# Shaping a minibinder for a bacterial response regulator

A phenylalanine on a helix of the target, a DNA-binding response regulator from Betaproteobacteria, marks this site. Around it lie aliphatic and acidic side chains and a proline-containing loop. The binder is a 64-residue miniprotein that meets the site with two helices. Every structure and binding effect here comes from a computer model's assessment of the interface, not from experiment.

Target sequence: MHSKPGEPILPRVYLIDDDPVITFLLADLVESVELPYAVFNSAASFLQQDLSILAGCIVTDVRMPGMSGLELQDELRQRQIDMPIIFISSYPEVPSVVRAMRGGALDFFQKPFSTQQVLDRIQQGLRIDKERAEIQARSREIGERMALLTPREREVLAGVFEGKLTKTIAQELNISQRTAETYRHLIMQKLRAGSLAELVRMAVEFIPGKPGYSAHKSDSIEQ

Starting binder: MSKRERRAIKRLYKRKMRDIFQRAYRIRNASDDPDPDERQRRYDRLWRALRRLFRAYVRFLRSD

Here is the predicted structure of the unmutated complex.
Amino acid sequence: MHSKPGEPILPRVYLIDDDPVITFLLADLVESVELPYAVFNSAASFLQQDLSILAGCIVTDVRMPGMSGLELQDELRQRQIDMPIIFISSYPEVPSVVRAMRGGALDFFQKPFSTQQVLDRIQQGLRIDKERAEIQARSREIGERMALLTPREREVLAGVFEGKLTKTIAQELNISQRTAETYRHLIMQKLRAGSLAELVRMAVEFIPGKPGYSAHKSDSIEQ
Amino acid sequence: MSKRERRAIKRLYKRKMRDIFQRAYRIRNASDDPDPDERQRRYDRLWRALRRLFRAYVRFLRSD
Repeated sequence: MHSKPGEPILPRVYLIDDDPVITFLLADLVESVELPYAVFNSAASFLQQDLSILAGCIVTDVRMPGMSGLELQDELRQRQIDMPIIFISSYPEVPSVVRAMRGGALDFFQKPFSTQQVLDRIQQGLRIDKERAEIQARSREIGERMALLTPREREVLAGVFEGKLTKTIAQELNISQRTAETYRHLIMQKLRAGSLAELVRMAVEFIPGKPGYSAHKSDSIEQ
Repeated sequence: MSKRERRAIKRLYKRKMRDIFQRAYRIRNASDDPDPDERQRRYDRLWRALRRLFRAYVRFLRSD
């Protein structure tokens, strides 16, 4: 999930069903709790949007002319779009439910559905997506700051992360210790890091992985 | 027709459609059903009524 262009982008419920009665009923439901939404009568029309700027939760029919909801789920996964998806279906079949849930769907409902259960799941999806969007926005922000570093500054930063003394970094880069200290100061300013510990934390977050994820990572990052 | 009356009529349409939808939900999920063919026929009638009501609602919206 990205919220880069057009910030702030409010999360929306994306209602995708070729049956206008169903989209009307779903819209009425989300309106009752003042949630913003958008209606699409096909999966293809939804995919025409710039998905990189969308945030929220998807509610989609399984069977639609053209592209099915399950095919939409696959397409979104291929594009690395992690918005939560809730399926609705008039004709649920066990293989379709299994495929949807294995593909990461948040839930699967038969039409007609319990309005309270669908609403509860929509609100859960919005919370999940908000958390993911915040993490991705922070990661992108850090990446943008990293892009301001010159190649030389990146070399100095790498040495800092490896725990090297400024003297050692200077020797390896064939620069004076004073120059290496100047680069360190510029790096801190460009990354807006108030401390070495904060700088190291930013580097950890920029590497793929989640807060608290440390499967088989053992070494602490040096300040 | 006043804005208040028109809003009240829209609300009535929505309430009726929600009621029909919920009745269809209850019929589909009934646990003790002595006649599944009659249950399906009642379900189908409710769904047709819902679609008819939706079309009437759309016509009402267009009348303004």

All edits are to the binder. Each mutant is made from, and compared with, the template: the best design up to that point.

## 1. Tyr25→Arg/Leu50→Phe

Problem: What does Tyr25→Arg/Leu50→Phe, an edit in each helix, do to the starting design?

Solution: The predicted effect is strongly negative. In the template, Tyr25 lies against the target's Pro112, Phe113 and Ser114, and Leu50 against its Val21. The mutant cannot be placed reliably. Arginine may cover the loop poorly, or phenylalanine may crowd the valine.

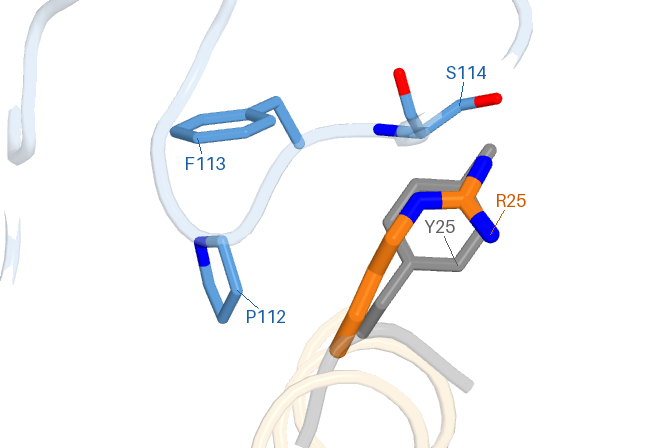
Tyr25→Arg beside target Pro112, Phe113 and Ser114, with the old side chain gray, the new one orange and target residues blue. Only one of the repeated predictions is pictured each time, with dashes for its possible hydrogen bonds; some don't hold up in repeat predictions, and the text doesn't count them.

## 2. Ala24→Met/Phe54→Met

Problem: How does Ala24→Met/Phe54→Met, adding methionine to both helices, fare?

Solution: Predicted affinity is much lower, and the binding mode becomes uncertain. The template's Ala24 only grazes target Pro112, while Phe54 covers target Pro20, Val21 and Phe24. There may be no room for methionine at 24, or the ring at 54 may be missed.

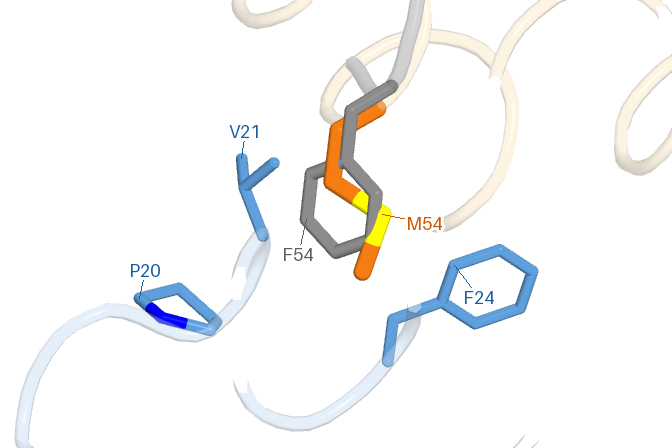
Phe54→Met with target Pro20, Val21 and Phe24.

## 3. Phe21→Trp/Phe54→Glu

Problem: What follows from Phe21→Trp/Phe54→Glu, which enlarges one ring and swaps another for an acid?

Solution: The pair is predicted to be harmless but no real help, so the template stays. Like Phe21, Trp21 contacts target Leu25, Pro112 and Phe113, but it trades Thr115 for Ile22 and hydrogen-bonds to the Phe113 backbone. Glu54 keeps target Pro20 and Val21 but loses Phe24. Binder Lys14 and Trp47 also reach target Asp28 and Val21, respectively. Gains and losses may cancel.

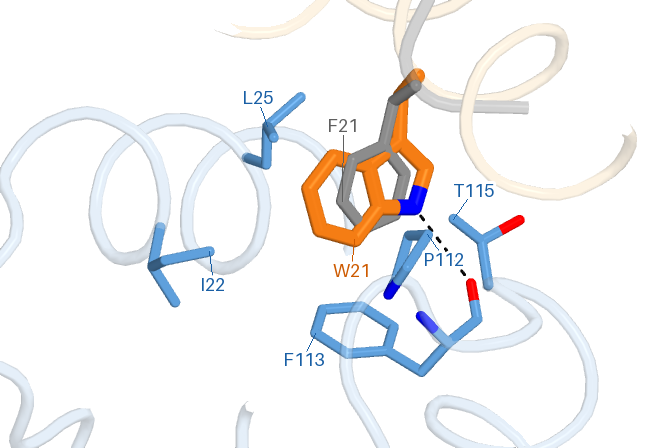
Phe21→Trp among target Ile22, Leu25, Pro112, Phe113 and Thr115.

## 4. Phe21→Val/Arg51→Met

Problem: What happens with Phe21→Val/Arg51→Met?

Solution: This is predicted to be very harmful, and no trustworthy complex emerges. Valine is probably too short to span target Leu25, Pro112, Phe113 and Thr115 as Phe21 does. Methionine cannot reproduce Arg51's salt bridge to target Asp19. Either loss could be responsible.

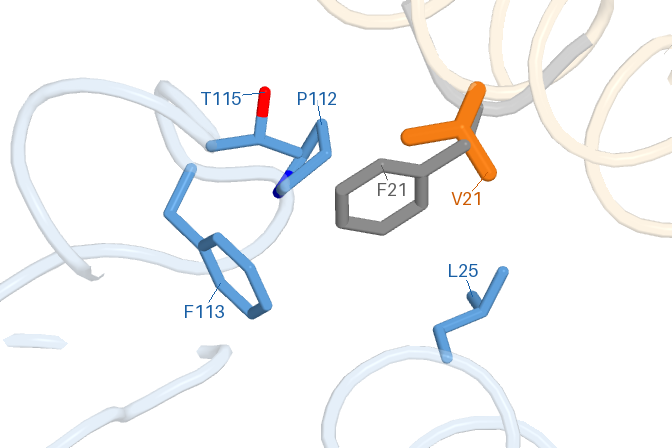
Phe21→Val, laid onto the template's pose, with target Leu25, Pro112, Phe113 and Thr115.

## 5. Lys10→Ile/Tyr43→Phe

Problem: How do the less polar side chains of Lys10→Ile/Tyr43→Phe affect the design?

Solution: The predicted effect is positive, and this mutant becomes the template. Position 10, in the first helix, has no lasting target contact before or after. Phe43, in the second, rests on target Pro112 just as tyrosine does. A plain ring suits proline's nonpolar face, but the unchanged contacts do not explain the gain.

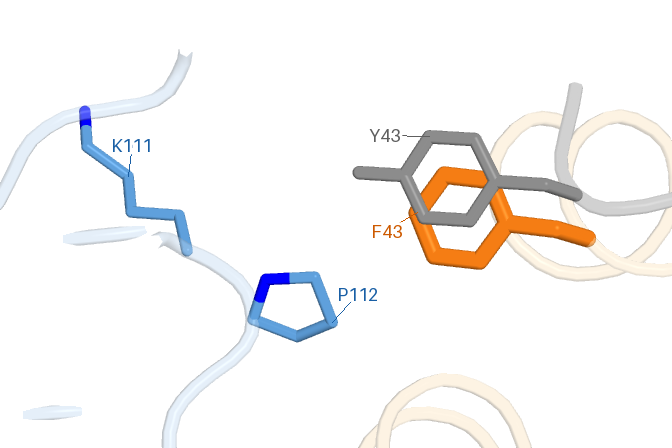
Tyr43→Phe near target Lys111 and Pro112.

## 6. Leu12→Asp/Phe54→Tyr

Problem: What about the more polar side chains of Leu12→Asp/Phe54→Tyr?

Solution: Predicted affinity is higher, so both edits are carried forward. Neither residue at 12 engages the target steadily. Tyr54 preserves the ring's contacts with target Pro20, Val21 and Phe24. The added hydroxyl is evidently tolerated, though the source of the improvement is unclear.

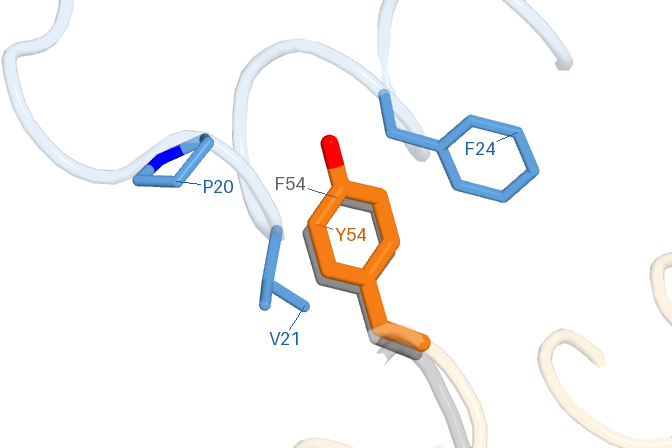
Phe54→Tyr against target Pro20, Val21 and Phe24.

## 7. Gln22→Ala/Tyr54→Glu

Problem: Where does Gln22→Ala/Tyr54→Glu leave the design?

Solution: Predicted affinity falls sharply, with no dependable binding mode. The template's Gln22 merely brushes target Thr115, so suspicion falls on replacing Tyr54 with a charge beside nonpolar target Pro20, Val21 and Phe24. Mutant 3 tolerates Glu54, but its Trp21 may compensate.

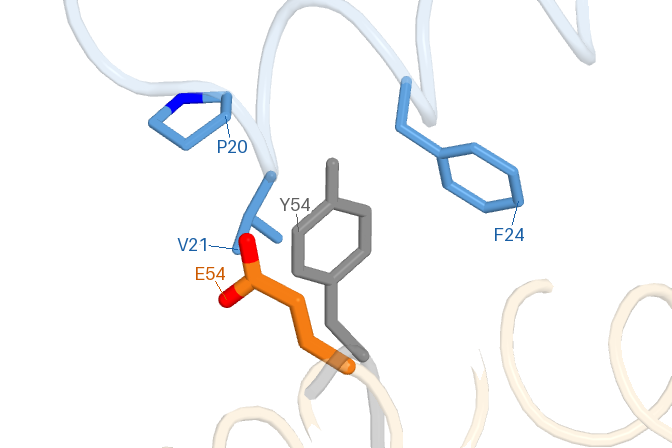
Tyr54→Glu, superimposed on the template's pose, with target Pro20, Val21 and Phe24.

## 8. Arg18→Ala/Gln22→Phe

Problem: What comes of Arg18→Ala/Gln22→Phe, a turn apart on the first helix?

Solution: The predicted effect is negative. Ala18 gives up arginine's salt bridge with target Asp28, and Phe22 loses glutamine's faint touch on target Thr115. Neither finds a steady partner. The missing charge pair is the likelier cost.

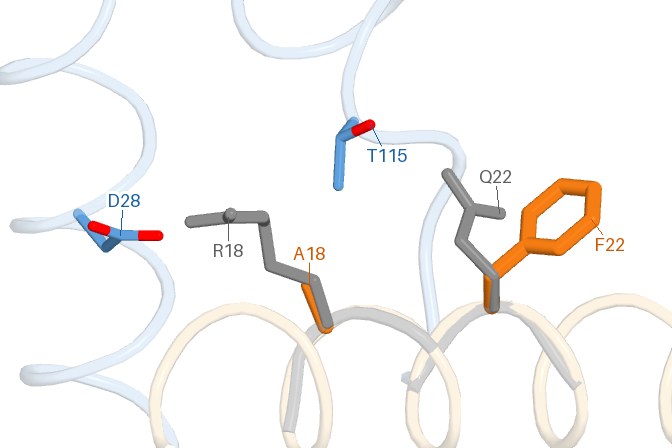
Arg18→Ala/Gln22→Phe with target Asp28 and Thr115.

## 9. Arg18→Glu/Phe21→Tyr

Problem: How does Arg18→Glu/Phe21→Tyr, a charge reversal plus a hydroxyl, compare?

Solution: Predicted affinity is far lower. Glu18 loses the bridge to target Asp28, which may repel it, and only skims target Thr115. Tyr21 retains phenylalanine's contacts and hydrogen-bonds to the target's Phe113 backbone, yet that does not rescue the pair.

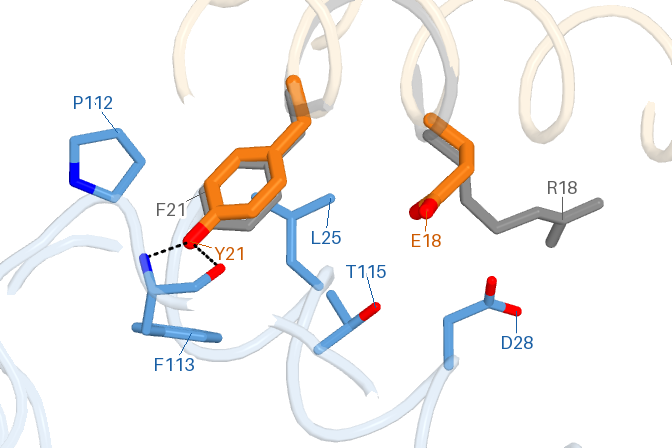
Arg18→Glu/Phe21→Tyr with target Leu25, Asp28, Pro112, Phe113 and Thr115.

## 10. Tyr25→Met/Arg28→Tyr

Problem: What if Tyr25→Met/Arg28→Tyr moves a tyrosine along the first helix?

Solution: The move is predicted to be highly harmful, leaving the binder's position unresolved. In the template, Tyr25 covers target Pro112 through Ser114, while Arg28 leans on Pro112 and hydrogen-bonds to the Lys111 backbone. Changing both probably loosens the hold on this loop.

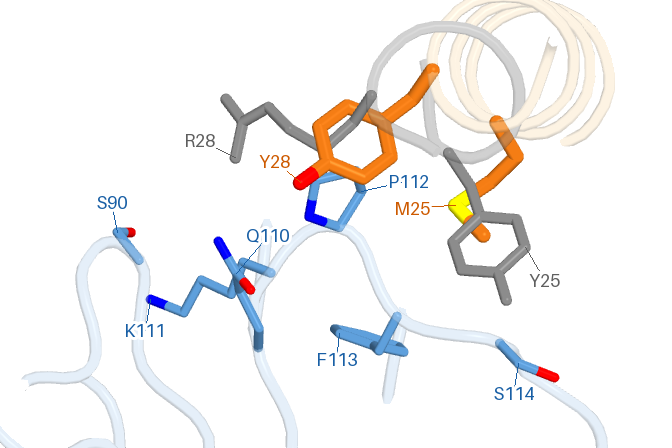
Tyr25→Met/Arg28→Tyr near target Ser90 and Gln110 through Ser114.

## 11. Met17→Leu/Tyr54→Leu

Problem: What does Met17→Leu/Tyr54→Leu do, with a new leucine in each helix?

Solution: The predicted effect is heavily negative, and the model finds no convincing arrangement. The template's Met17 and Tyr54 both touch target Phe24, and Tyr54 also covers Pro20 and Val21. Leucine is nonpolar too, but may lack methionine's reach or tyrosine's flat face.

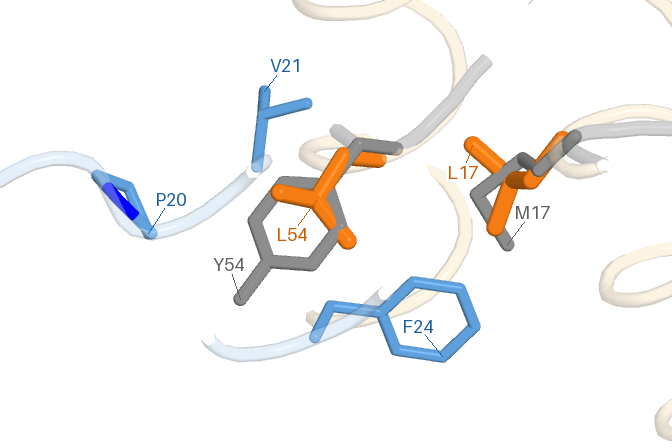
Met17→Leu/Tyr54→Leu around target Pro20, Val21 and Phe24.

## 12. Lys14→Thr/Arg18→Lys

Problem: How does the first helix take Lys14→Thr/Arg18→Lys?

Solution: Predicted affinity drops steeply. Thr14 still touches target Phe24 but loses the salt bridge that Lys14 makes with target Glu31 in this template. Lys18 keeps the bridge to target Asp28. The lost charge pair is a plausible cause, though lysine may also substitute imperfectly for arginine.

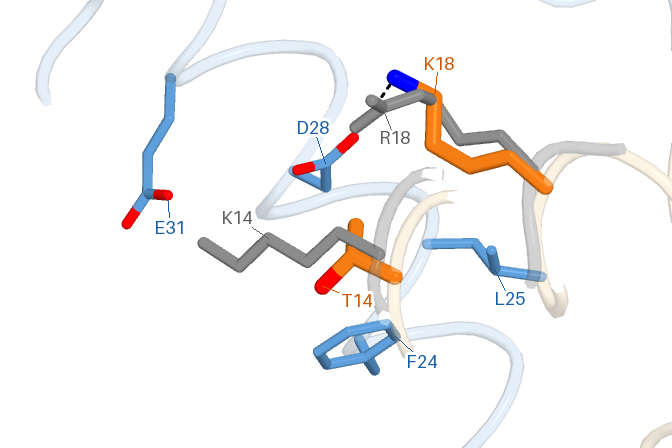
Lys14→Thr/Arg18→Lys with target Phe24, Leu25, Asp28 and Glu31.

## 13. Arg18→Lys/Arg28→Phe

Problem: What results when Arg18→Lys/Arg28→Phe replaces two arginines?

Solution: The predicted effect is again strongly negative. Lys18 still pairs with target Asp28. Phe28 meets target Gln110 and Pro112 but cannot donate arginine's hydrogen bond to the Lys111 backbone. That loss may matter, although Lys18, shared with mutant 12, cannot be cleared.

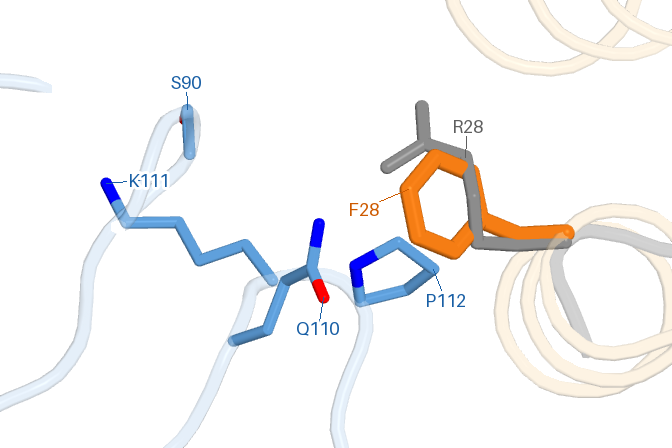
Arg28→Phe beside target Ser90, Gln110, Lys111 and Pro112.

## 14. Phe21→Leu/Arg28→Glu

Problem: What is the effect of Phe21→Leu/Arg28→Glu?

Solution: The pair is predicted to be very harmful. Leu21 holds target Pro112 and Phe113 but loses Leu25 and Thr115, suggesting it is too small. Glu28 stays on Pro112 and hydrogen-bonds to target Gln110 instead of the Lys111 backbone. Binder Ala24 also settles against Pro112, without making up the difference.

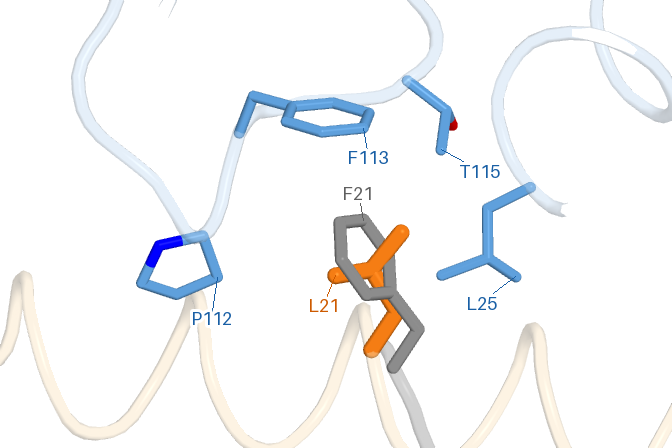
Phe21→Leu with target Leu25, Pro112, Phe113 and Thr115.

## 15. Phe21→Tyr/Tyr57→Ser

Problem: How does Phe21→Tyr/Tyr57→Ser perform?

Solution: Predicted affinity is much lower. Tyr21 again bonds to the target's Phe113 backbone, this time losing Thr115. Ser57 scarcely reaches target Phe24, which Tyr57 covers. Binder Lys14 and Met17 gain contacts with target Asp28 and Leu25, respectively. Uncovering Phe24 is probably costly, but Tyr21, also present in mutant 9, may contribute.

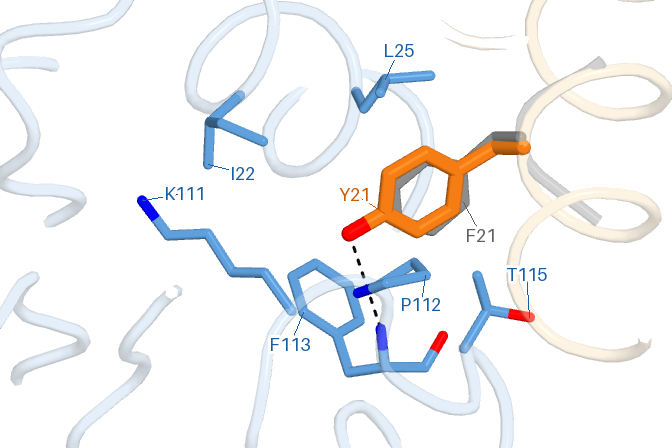
Phe21→Tyr among target Ile22, Leu25, Lys111, Pro112, Phe113 and Thr115.

## 16. Arg26→Asp/Arg51→Tyr

Problem: What happens when Arg26→Asp/Arg51→Tyr removes an arginine from each helix?

Solution: The edits are predicted to be helpful, and both are kept. Position 26 has no steady target contact either way. Tyr51 replaces the salt bridge to target Asp19 with a hydrogen bond and lies against both Asp19 and Val21. Combining a polar bond with nonpolar contact may explain the gain, though Asp26 could share the credit.

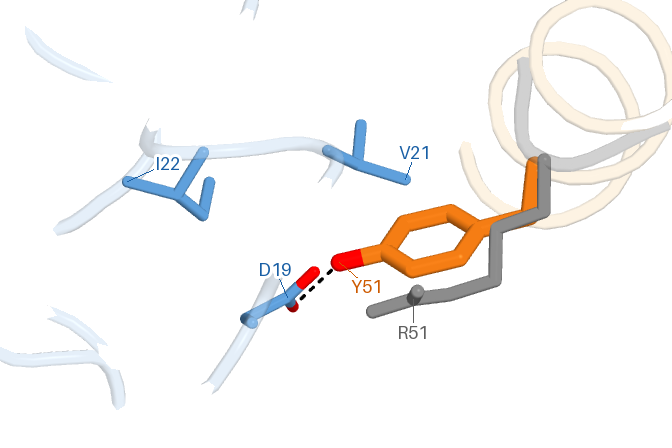
Arg51→Tyr with target Asp19, Val21 and Ile22.

## What the target wants

The best design is mutant 16, carrying Lys10→Ile/Leu12→Asp/Arg26→Asp/Tyr43→Phe/Arg51→Tyr/Phe54→Tyr. Its predicted affinity is far higher than the starting binder's, and its interface is modelled with confidence.

Final binder: MSKRERRAIIRDYKRKMRDIFQRAYDIRNASDDPDPDERQRRFDRLWRALYRLYRAYVRFLRSD

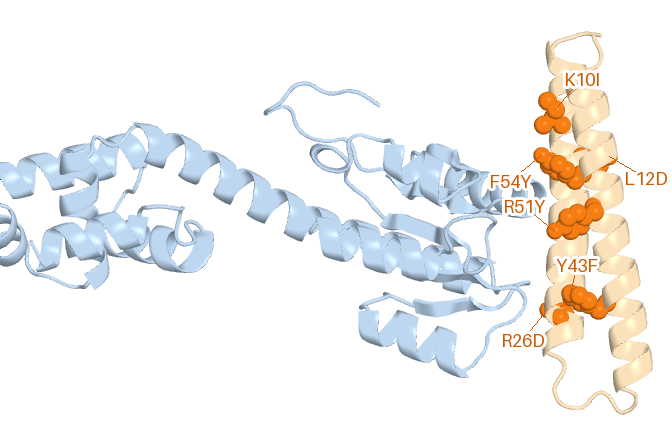
The final complex, with the target pale blue, the binder pale orange and side chains that differ from the start as orange spheres.

The predictions favor broad, largely aromatic coverage. Binder Phe21 bridges target Leu25 and the Pro112 loop, which binder Tyr25, Phe43 and Trp47 also cover. Binder Met17, Tyr54 and Tyr57 surround target Phe24, and Leu50 meets target Val21. Since edits come in pairs, individual preferences remain inferences.

For the target's acids, the models favor long basic side chains at binder positions 14 and 18, facing Glu31 and Asp28, and a hydrogen-bonding tyrosine at 51, facing Asp19. Binder Arg28 seems worth retaining too, although its loop contacts are not evident in the final model.

The predictions argue against small aliphatic residues at binder position 21, against removing the rings at 25, 54 or 57, and against losing the positive charge at 14 or 18. A new hydrogen bond to the target's loop is not enough to expect higher affinity when other contacts are given up.